# Side-chain swaps in a nanobody against an EthD domain-containing protein

The target was an EthD domain-containing protein from Alphaproteobacteria.

Target sequence: MTVTLITLLKRREGMSKADFIRYYEETHRLIGEQVLAGHATRYVRRFLHPADGTEQHEDADVVTEIDFPDQAACDACLTALADPATAAMIAADEENLFDRNRIRMFTVEEHQSALPPLPR

Starting nanobody, numbered sequentially along the chain: QVQLQESGGGLVQPGGSLRLSCAASGFTISDYSMSWVRQAPGEGREWVSTIIGSSGSTYYADSVKGRFTIARDNVKNTLYLLMDSLKSDDTAVYYCARSDNSFFAYAYWGQGTQVTVSS

Predicted starting complex, target first:
Amino acid sequence: MTVTLITLLKRREGMSKADFIRYYEETHRLIGEQVLAGHATRYVRRFLHPADGTEQHEDADVVTEIDFPDQAACDACLTALADPATAAMIAADEENLFDRNRIRMFTVEEHQSALPPLPR
Amino acid sequence: QVQLQESGGGLVQPGGSLRLSCAASGFTISDYSMSWVRQAPGEGREWVSTIIGSSGSTYYADSVKGRFTIARDNVKNTLYLLMDSLKSDDTAVYYCARSDNSFFAYAYWGQGTQVTVSS
């Protein structure tokens, strides 16, 4: 059974959203691809823009999704991420990017509806 | 300052039990996901268990499922690992860690407490 981890993250103080997206995709994403390789099947970053155009202080800036084919793959990834050099490298990079007090992490209970195919 | 201090390790016989404690200061443990990670002699670190901050949901590595219990006391701001039915393979230094990064990984660690299971 697929295992999905969701994280809500906020950019660090003093960083514009444009700079946040650029750093995330040019630097942090590459770290993510390296540390998740061999474990995860999907790594998605969904940068959030308020639909009404109004930012609120409580808003997250990004929702990330990481999918694993099963619990064993997820457990192996958590073990690999516990390596001290890996952990230190990630933490140092994230100091440039995130408000560490606003990281929210979730496991997922997924329910899906069957919908008719779209018209041609 | 975020600080984590483990205690409660020791020498036990196979089949024995121990309770590890991790006293947290500088933050409220219920606001964060907290983990136990262990390192056997000559091995890399191995994830053991996590408790999710907001929900209190618990997760365990297959190697410890059914034998270990992660718990927390929000009044004492302390994380616990209750270990039952200990085996020689459980011999390791046990670390408490706070998850505060985008990969469910760890930025803050305690110094560790030694658990030795020996016949």

All structures and all effects of sequence changes were computed predictions rather than measurements.

## Round 1: Ser102Ala

Once Ser102Ala was made, the binder was predicted to grip the target far more loosely than the starting design, the first baseline. In the binder's CDR3 loop, Ser102 had hydrogen-bonded to target His28 and Glu94 and rested against Leu9 and Phe98. Removing its hydroxyl may have unsettled this version of the loop, but the variant could not be placed reliably enough to tell.

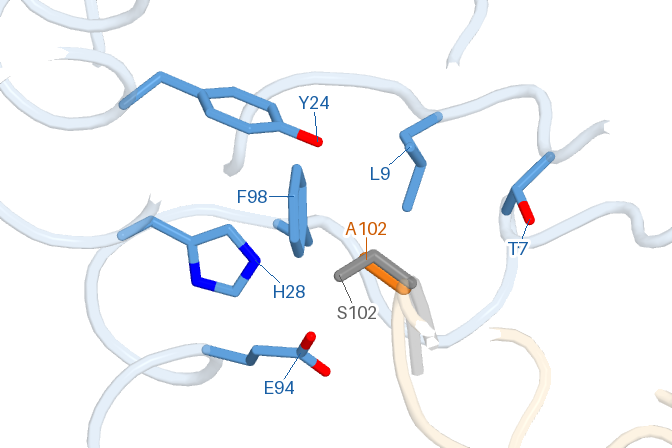
Ser102Ala, with the old side chain gray, the new one orange and target residues blue, including His28, Glu94 and Phe98. Each close-up shows one of several predicted models, with close polar atoms joined by dashes; some don't hold up in repeat predictions, and the text doesn't count them.

## Round 2: Ile52Trp/Ala105Gly

For the Ile52Trp/Ala105Gly variant, predicted affinity rose, and it became the baseline. In CDR2, Ile52 had only grazed target Met105, whereas the larger tryptophan lay against target Thr107. In CDR3, glycine gave up most of Ala105's contact with target Leu81.

Binder Phe103 now reached that leucine instead of target Leu36, and binder Phe104 picked up target Ile6. Binder Tyr32 and Tyr59 lost their hydrogen bonds to target Asn101 and Thr107, respectively. The gain could have come from the added aromatic surface, from glycine letting the loop settle differently, or from both.

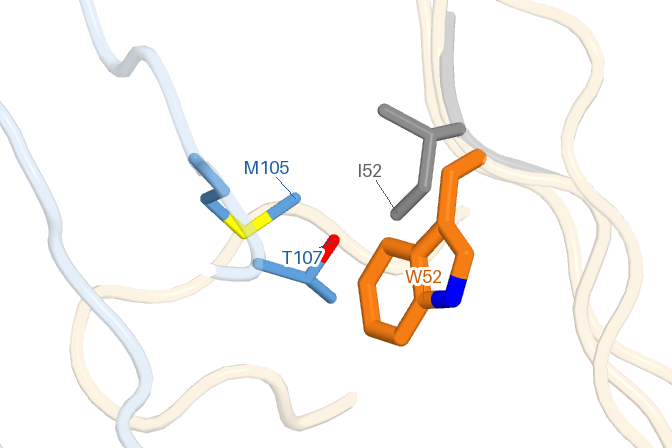
Ile52Trp beside target Met105 and Thr107.

## Round 3: Phe104Tyr

Introduced into the binder, Phe104Tyr severely compromised predicted affinity. This CDR3 phenylalanine had lain across the target's strands, touching Leu5, Ile6, Thr7, Met105 and Phe106. Of these, tyrosine kept only Leu5 and Met105, while adding target Leu78. I suspect that a hydroxyl at the ring's tip was hard to accommodate on this largely nonpolar surface.

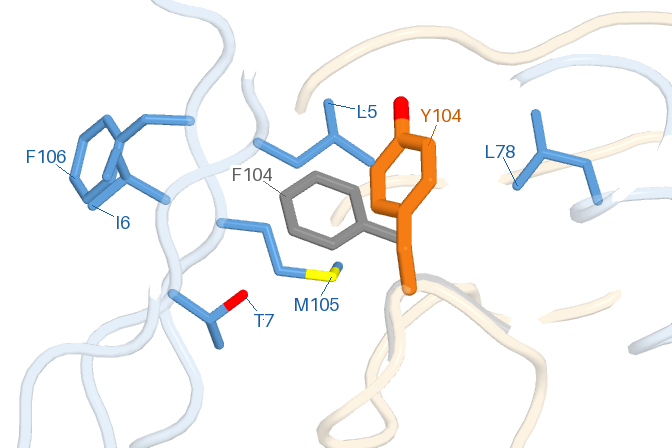
Phe104Tyr among target Leu5, Ile6, Thr7, Leu78, Met105 and Phe106.

## Round 4: Ser102Gln/Phe103Ile

The Ser102Gln/Phe103Ile variant's modelled affinity appeared far lower than the baseline's. Binder Phe103 had nestled among the target's helices, against His28, Ile31, Gly32, Val35, Leu81 and Ile90, with Tyr43 contributing from a strand. Branched isoleucine probably filled that pocket poorly, and glutamine may have crowded the serine's site by target Glu94. No dependable pose emerged to test either idea.

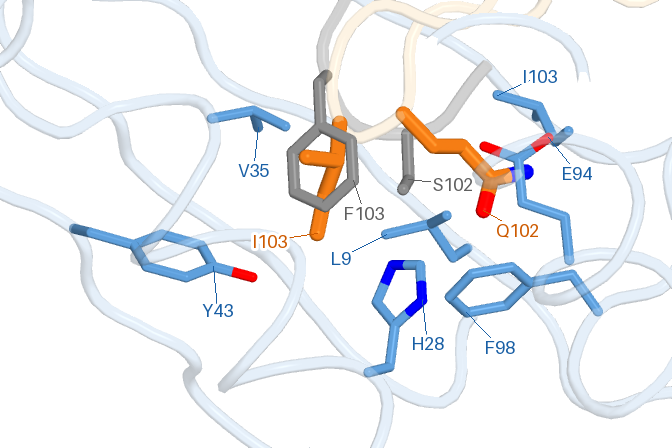
Ser102Gln/Phe103Ile with target residues including His28, Val35, Tyr43 and Glu94.

## Round 5: Tyr32Asn/Phe104Trp

If I had to sum up the prediction for Tyr32Asn/Phe104Trp, it would be much worse. In CDR1, Tyr32 had brushed target Asn101, and its shorter replacement found no lasting partner. Binder Trp104 stayed on the target's strands, losing Ile6 but hydrogen-bonding to Thr7. These modest changes did not explain so large a drop, and neither swap could be blamed individually.

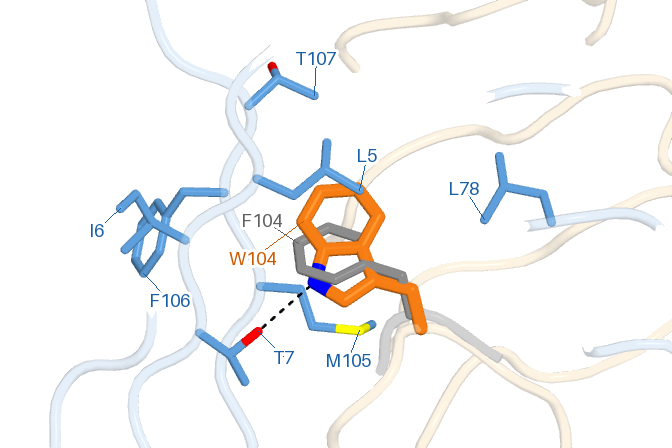
Phe104Trp with target residues including Leu5, Thr7, Met105 and Thr107.

## Round 6: Ser102Ala/Tyr106Phe

With Ser102Ala/Tyr106Phe in place, the binder was expected to hold the target about as tightly as the baseline, which was retained. Binder Ala102 lost the serine's side-chain hydrogen bonds but kept the backbone bond to target Glu94 and the contact with Phe98. Further along CDR3, phenylalanine still covered target Leu78, Leu81 and Ala82, without the tyrosine's bond to the Leu78 backbone. In this background, the two hydroxyls were apparently dispensable together.

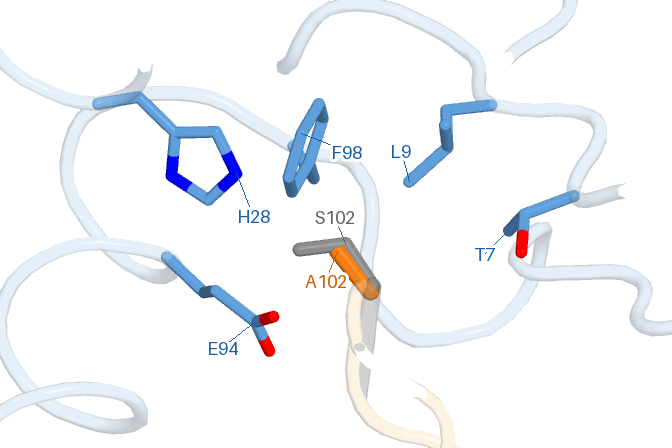
Ser102Ala near target Thr7, Leu9, His28, Glu94 and Phe98.

## Round 7: Ser102Ala/Ala107Asp

For Ser102Ala/Ala107Asp, computed affinity fell steeply. Binder Ala102 only skimmed its site, without the backbone bond to target Glu94, while CDR3 position 107 remained at the fringe of target Arg100 and formed no salt bridge. Framework residues Val37 and Arg45 came off target Ala82, and binder Phe103 lost target Ile31. That suggested a general loosening of the fit, with no compensation from the new charge.

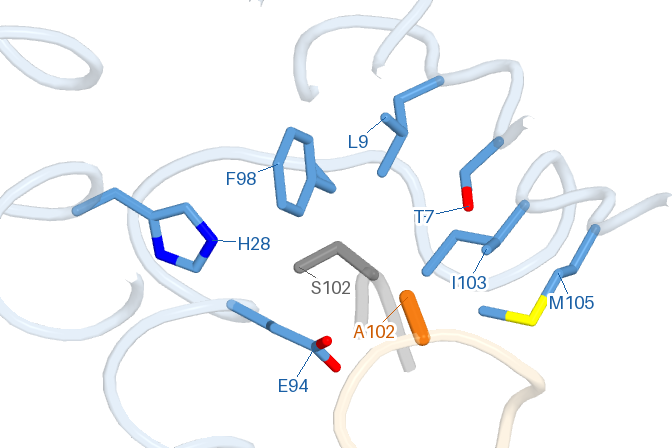
Ser102Ala with target residues including Thr7, Leu9, Glu94, Ile103 and Met105.

## Round 8: Asn101Tyr

Placed in the binder's CDR3, Asn101Tyr left predicted affinity badly compromised. The asparagine had leaned on Ile90 in a target helix. A much larger aromatic side chain may not have fitted against that helix, although there was no trustworthy pose in which to look for a clash.

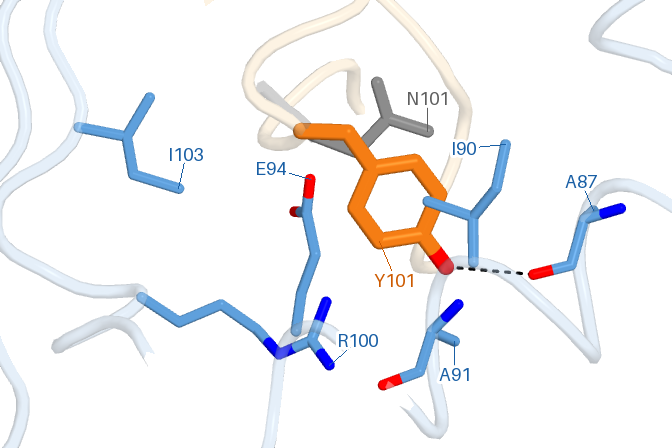
Asn101Tyr with target residues including Ala87, Ile90, Ala91 and Glu94.

## Round 9: Phe103Met

Judging by the prediction, the Phe103Met variant's affinity was far lower than the baseline's. Methionine still touched target His28, Ile31, Gly32 and Ile90 but no longer reached Val35, Tyr43 or Leu81. Next door, binder Phe104 traded target Phe106 for Ile66. Hydrophobicity alone seemed insufficient here, since a slim, flexible chain covered less of the pocket than a flat ring.

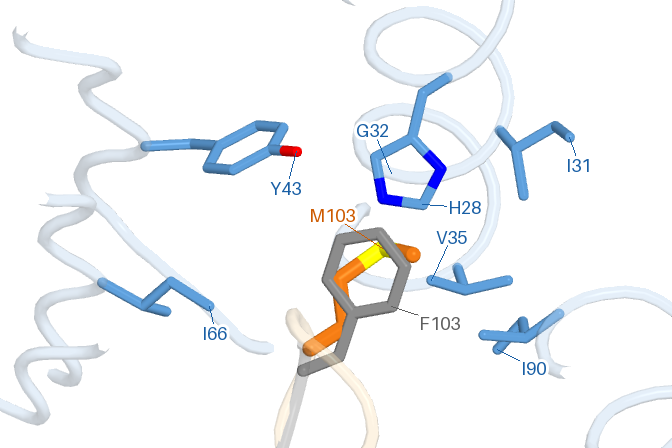
Phe103Met with target residues including His28, Ile31, Val35, Tyr43 and Ile90.

## Round 10: Ser102Ala/Phe104Trp

In a word, the prediction for Ser102Ala/Phe104Trp was better, and both swaps entered the baseline. Binder Ala102 preserved the backbone bond to target Glu94 and the packing against Phe98. Binder Trp104 left target Ile6 but spread over Leu5, Met105, Phe106 and Thr107 and hydrogen-bonded to Thr7.

An indole offers both a broad face and an NH donor, which plausibly suited a nonpolar patch containing a threonine. Still, each swap had already appeared in a losing variant, so the credit here belonged to the pair.

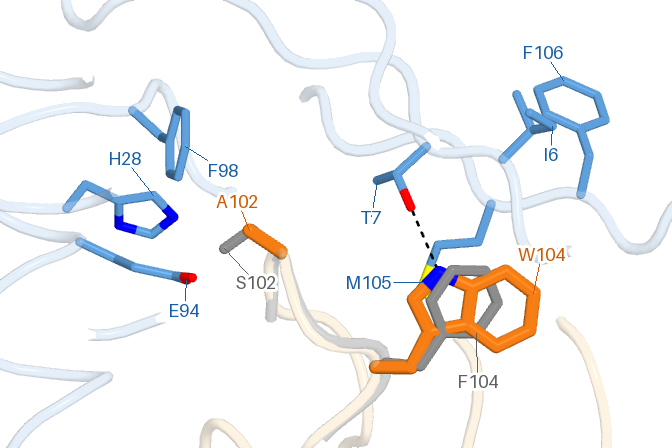
Ser102Ala/Phe104Trp with target residues including Thr7, Glu94, Phe98 and Met105.

## Round 11: Ala107Ser

Once Ala107Ser was made, the binder was predicted to grip more tightly, and the serine was carried forward. Like the alanine, it made only glancing contact with target Arg100, so the contacts did not account for the gain. A small polar group may simply have suited this edge of CDR3.

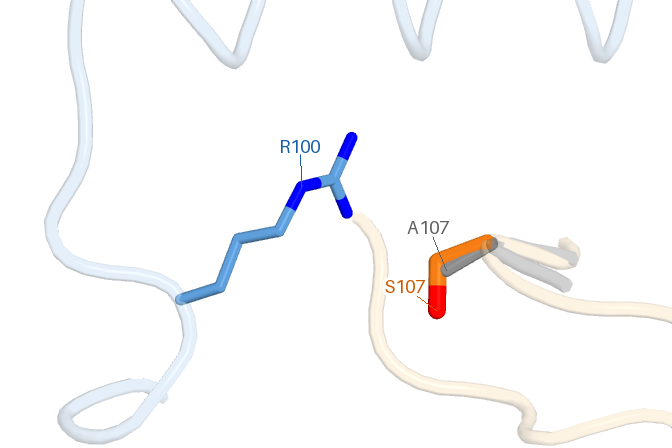
Ala107Ser beside target Arg100.

## Round 12: Trp104Phe

For the Trp104Phe reversion, modelled affinity fell below the baseline's. Phenylalanine recovered target Ile6 but gave up the hydrogen bond to Thr7 and the contact with Thr107. This single swap isolated the tryptophan's benefit in the current background, which I would attribute to its donor, its wider reach or both.

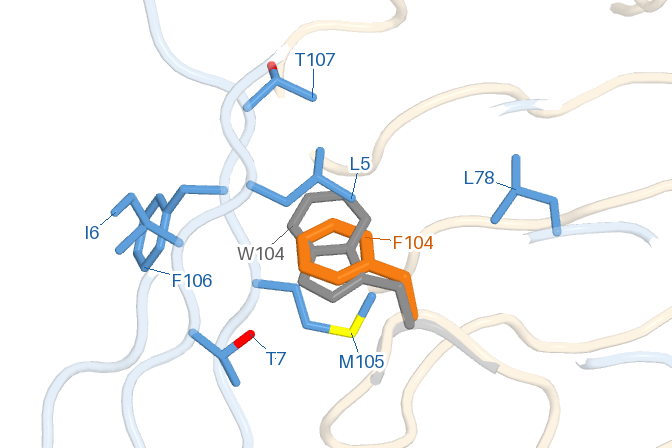
Trp104Phe with target residues including Ile6, Thr7, Met105 and Thr107.

## Round 13: Ser107Lys

Introducing Ser107Lys gave a heavily compromised predicted affinity. Where serine had scarcely met target Arg100, lysine brought a second positive charge close to it. Binder Arg45 also lost target Pro84, and binder Tyr106 lost its bond to the backbone of target Leu78. Repulsion was a likely cause, perhaps shifting the binder enough to disturb those other contacts.

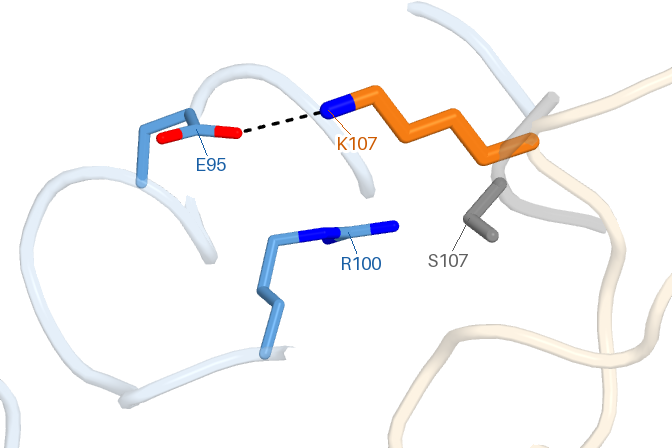
Ser107Lys near target Glu95 and Arg100.

## Round 14: Phe103Trp/Trp104Phe

The Phe103Trp/Trp104Phe variant's computed affinity came out far lower than the baseline's. Binder Trp103 stayed in the helical pocket, exchanging target Leu81 for Leu36 and hydrogen-bonding to Tyr43, while binder Asn101 gained target Glu94. Binder Phe104, however, held only target Leu5 and Met105. The reversion alone had cost less, so the bulkier ring at 103 probably added to the damage, perhaps by drawing its neighbor off the strands.

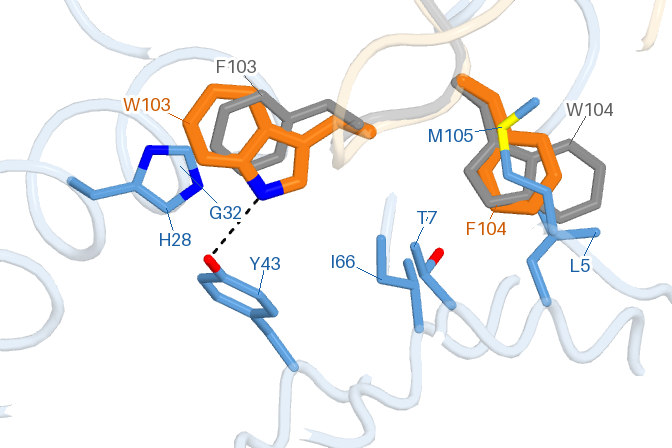
Phe103Trp/Trp104Phe with target residues including Leu5, His28, Tyr43 and Met105.

## Round 15: Phe103Gln/Ser107Leu

My short verdict on the prediction for Phe103Gln/Ser107Leu was far worse. The variant had no convincing placement on the target. Glutamine put a polar amide where a ring had met target Ile31, Val35 and Ile90, and leucine added nonpolar bulk at the position beside target Arg100. Either could have hurt, though a polar group in that greasy pocket looked especially unsuitable.

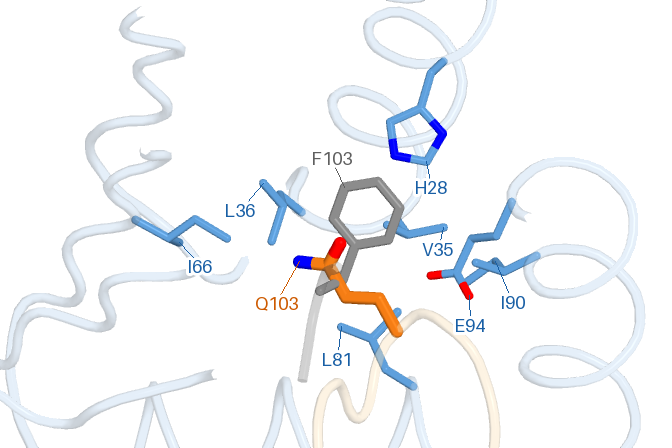
Phe103Gln with target residues including His28, Val35, Leu81 and Ile90.

## Round 16: Ser99Tyr/Ala102Leu

After Ser99Tyr/Ala102Leu, the binder was expected to hold on much more loosely, and it adopted a different pose. In CDR3, Ser99 had lightly touched target Met105, whereas tyrosine met target Ala82. Binder position 102 left target Glu94 and Phe98 for Leu78, Leu81 and Met105. The original arrangement probably lacked room for one or both larger side chains.

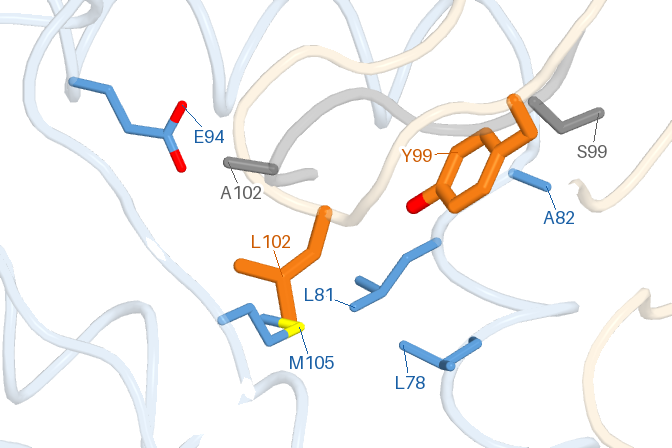
Ser99Tyr/Ala102Leu, with the old binder laid onto the new pose, near target Leu78, Leu81, Ala82, Glu94 and Met105.

## Round 17: Arg98Glu/Tyr106Gln

For Arg98Glu/Tyr106Gln, predicted affinity dropped sharply. At the base of CDR3, Glu98 turned a marginal contact with target Arg100 into a salt bridge. Binder Gln106 kept target Ala82 but lost Leu81 and the bond to the Leu78 backbone. Elsewhere, binder Tyr59 gained target Cys74 and Leu78, and binder Asp62 made a backbone hydrogen bond to target Asp75. Losing the ring may have outweighed these additions, though the charge reversal could have carried its own cost.

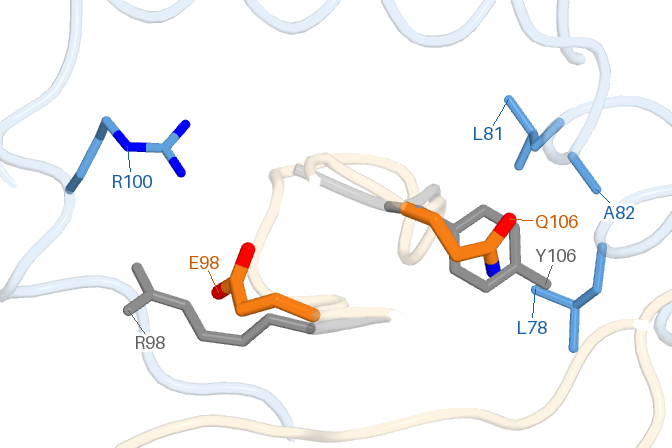
Arg98Glu/Tyr106Gln near target Leu78, Leu81, Ala82 and Arg100.

## Round 18: Asp100Tyr/Tyr106Lys

Built into CDR3, Asp100Tyr/Tyr106Lys greatly weakened modelled affinity and left the pose uncertain. Binder Asp100 had sat loosely by target Arg100, Ile103 and Met105, while binder Tyr106 had covered target Leu81 and Ala82. Removing an acid near an arginine and offering a charge to a nonpolar helix face were both plausible liabilities.

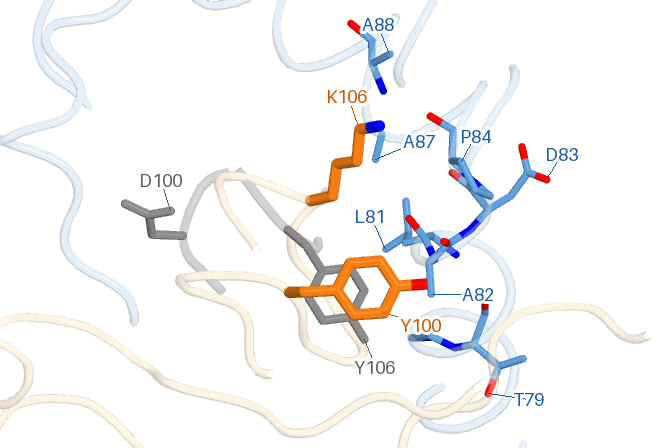
Asp100Tyr/Tyr106Lys laid onto the earlier design's pose, with target residues including Leu78, Leu81 and Ala82.

## Round 19: Tyr32Ala/Gly105Tyr

Seemingly, the Tyr32Ala/Gly105Tyr variant's affinity was far lower than the baseline's, in a prediction that gave no reliable pose. Alanine could not replace the hydrogen bond that binder Tyr32 made to target Asn101 in this baseline. Binder Gly105 had just reached target Leu81, and a tyrosine there may have crowded the helix or distorted the loop. The two effects could not be separated.

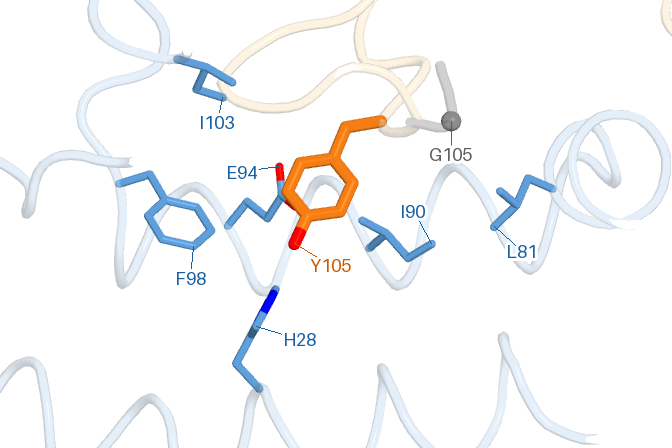
Gly105Tyr laid onto the earlier design's pose, with target residues including His28, Leu81, Ile90 and Glu94.

## The final design and what the target favored

The best design came from round 11 and carried Ile52Trp/Ser102Ala/Phe104Trp/Ala105Gly/Ala107Ser. It was predicted to bind far better than the starting nanobody, with a confidently modelled interface.

Final sequence: QVQLQESGGGLVQPGGSLRLSCAASGFTISDYSMSWVRQAPGEGREWVSTIWGSSGSTYYADSVKGRFTIARDNVKNTLYLLMDSLKSDDTAVYYCARSDNAFWGYSYWGQGTQVTVSS

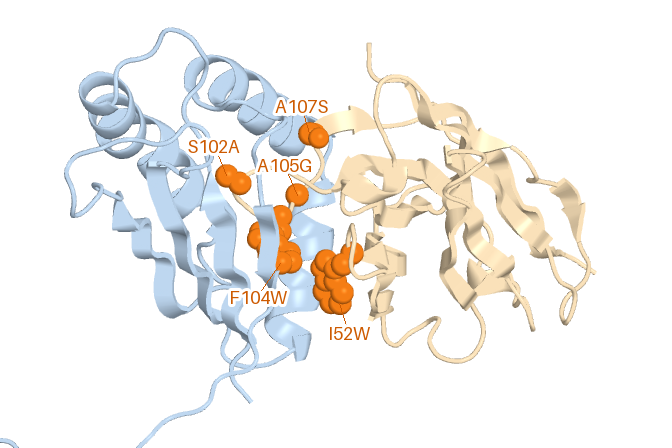
The final complex, with the target pale blue, the binder pale orange and side chains that differ from the start as orange spheres.

The predictions favored an aromatic core in CDR3, with each ring matched to its site. Binder Phe103 filled the pocket lined by target His28, Val35, Tyr43 and Ile90, and every variant replacing it fared much worse. At binder position 104, tryptophan covered the strands and bonded to target Thr7, outperforming phenylalanine in the final background, whereas tyrosine did poorly. Binder position 106 appeared to want a ring against target Leu81 and Ala82, its hydroxyl being dispensable in one pairing.

Around that core, the predictions favored small binder residues: Ala102 with its backbone bond to target Glu94, Gly105, and a neutral Ser107. Support came from binder Tyr32 bonding to target Asn101, binder Tyr59 bonding to target Gln71 and Asp75, and framework Val37, Arg45, Trp47 and Trp109 lying along the target from Asp75 to Pro84. Binder Trp52 was favored together with Gly105 but never tested alone.

The predictions argued against added bulk at binder positions 99 to 102 and 105, and against charge at 107, especially a positive one near target Arg100, although much of that evidence came from paired swaps. A new hydrogen bond or salt bridge did not guarantee a gain, and Ser102Ala showed how a swap that failed in one background could belong to the best design in another.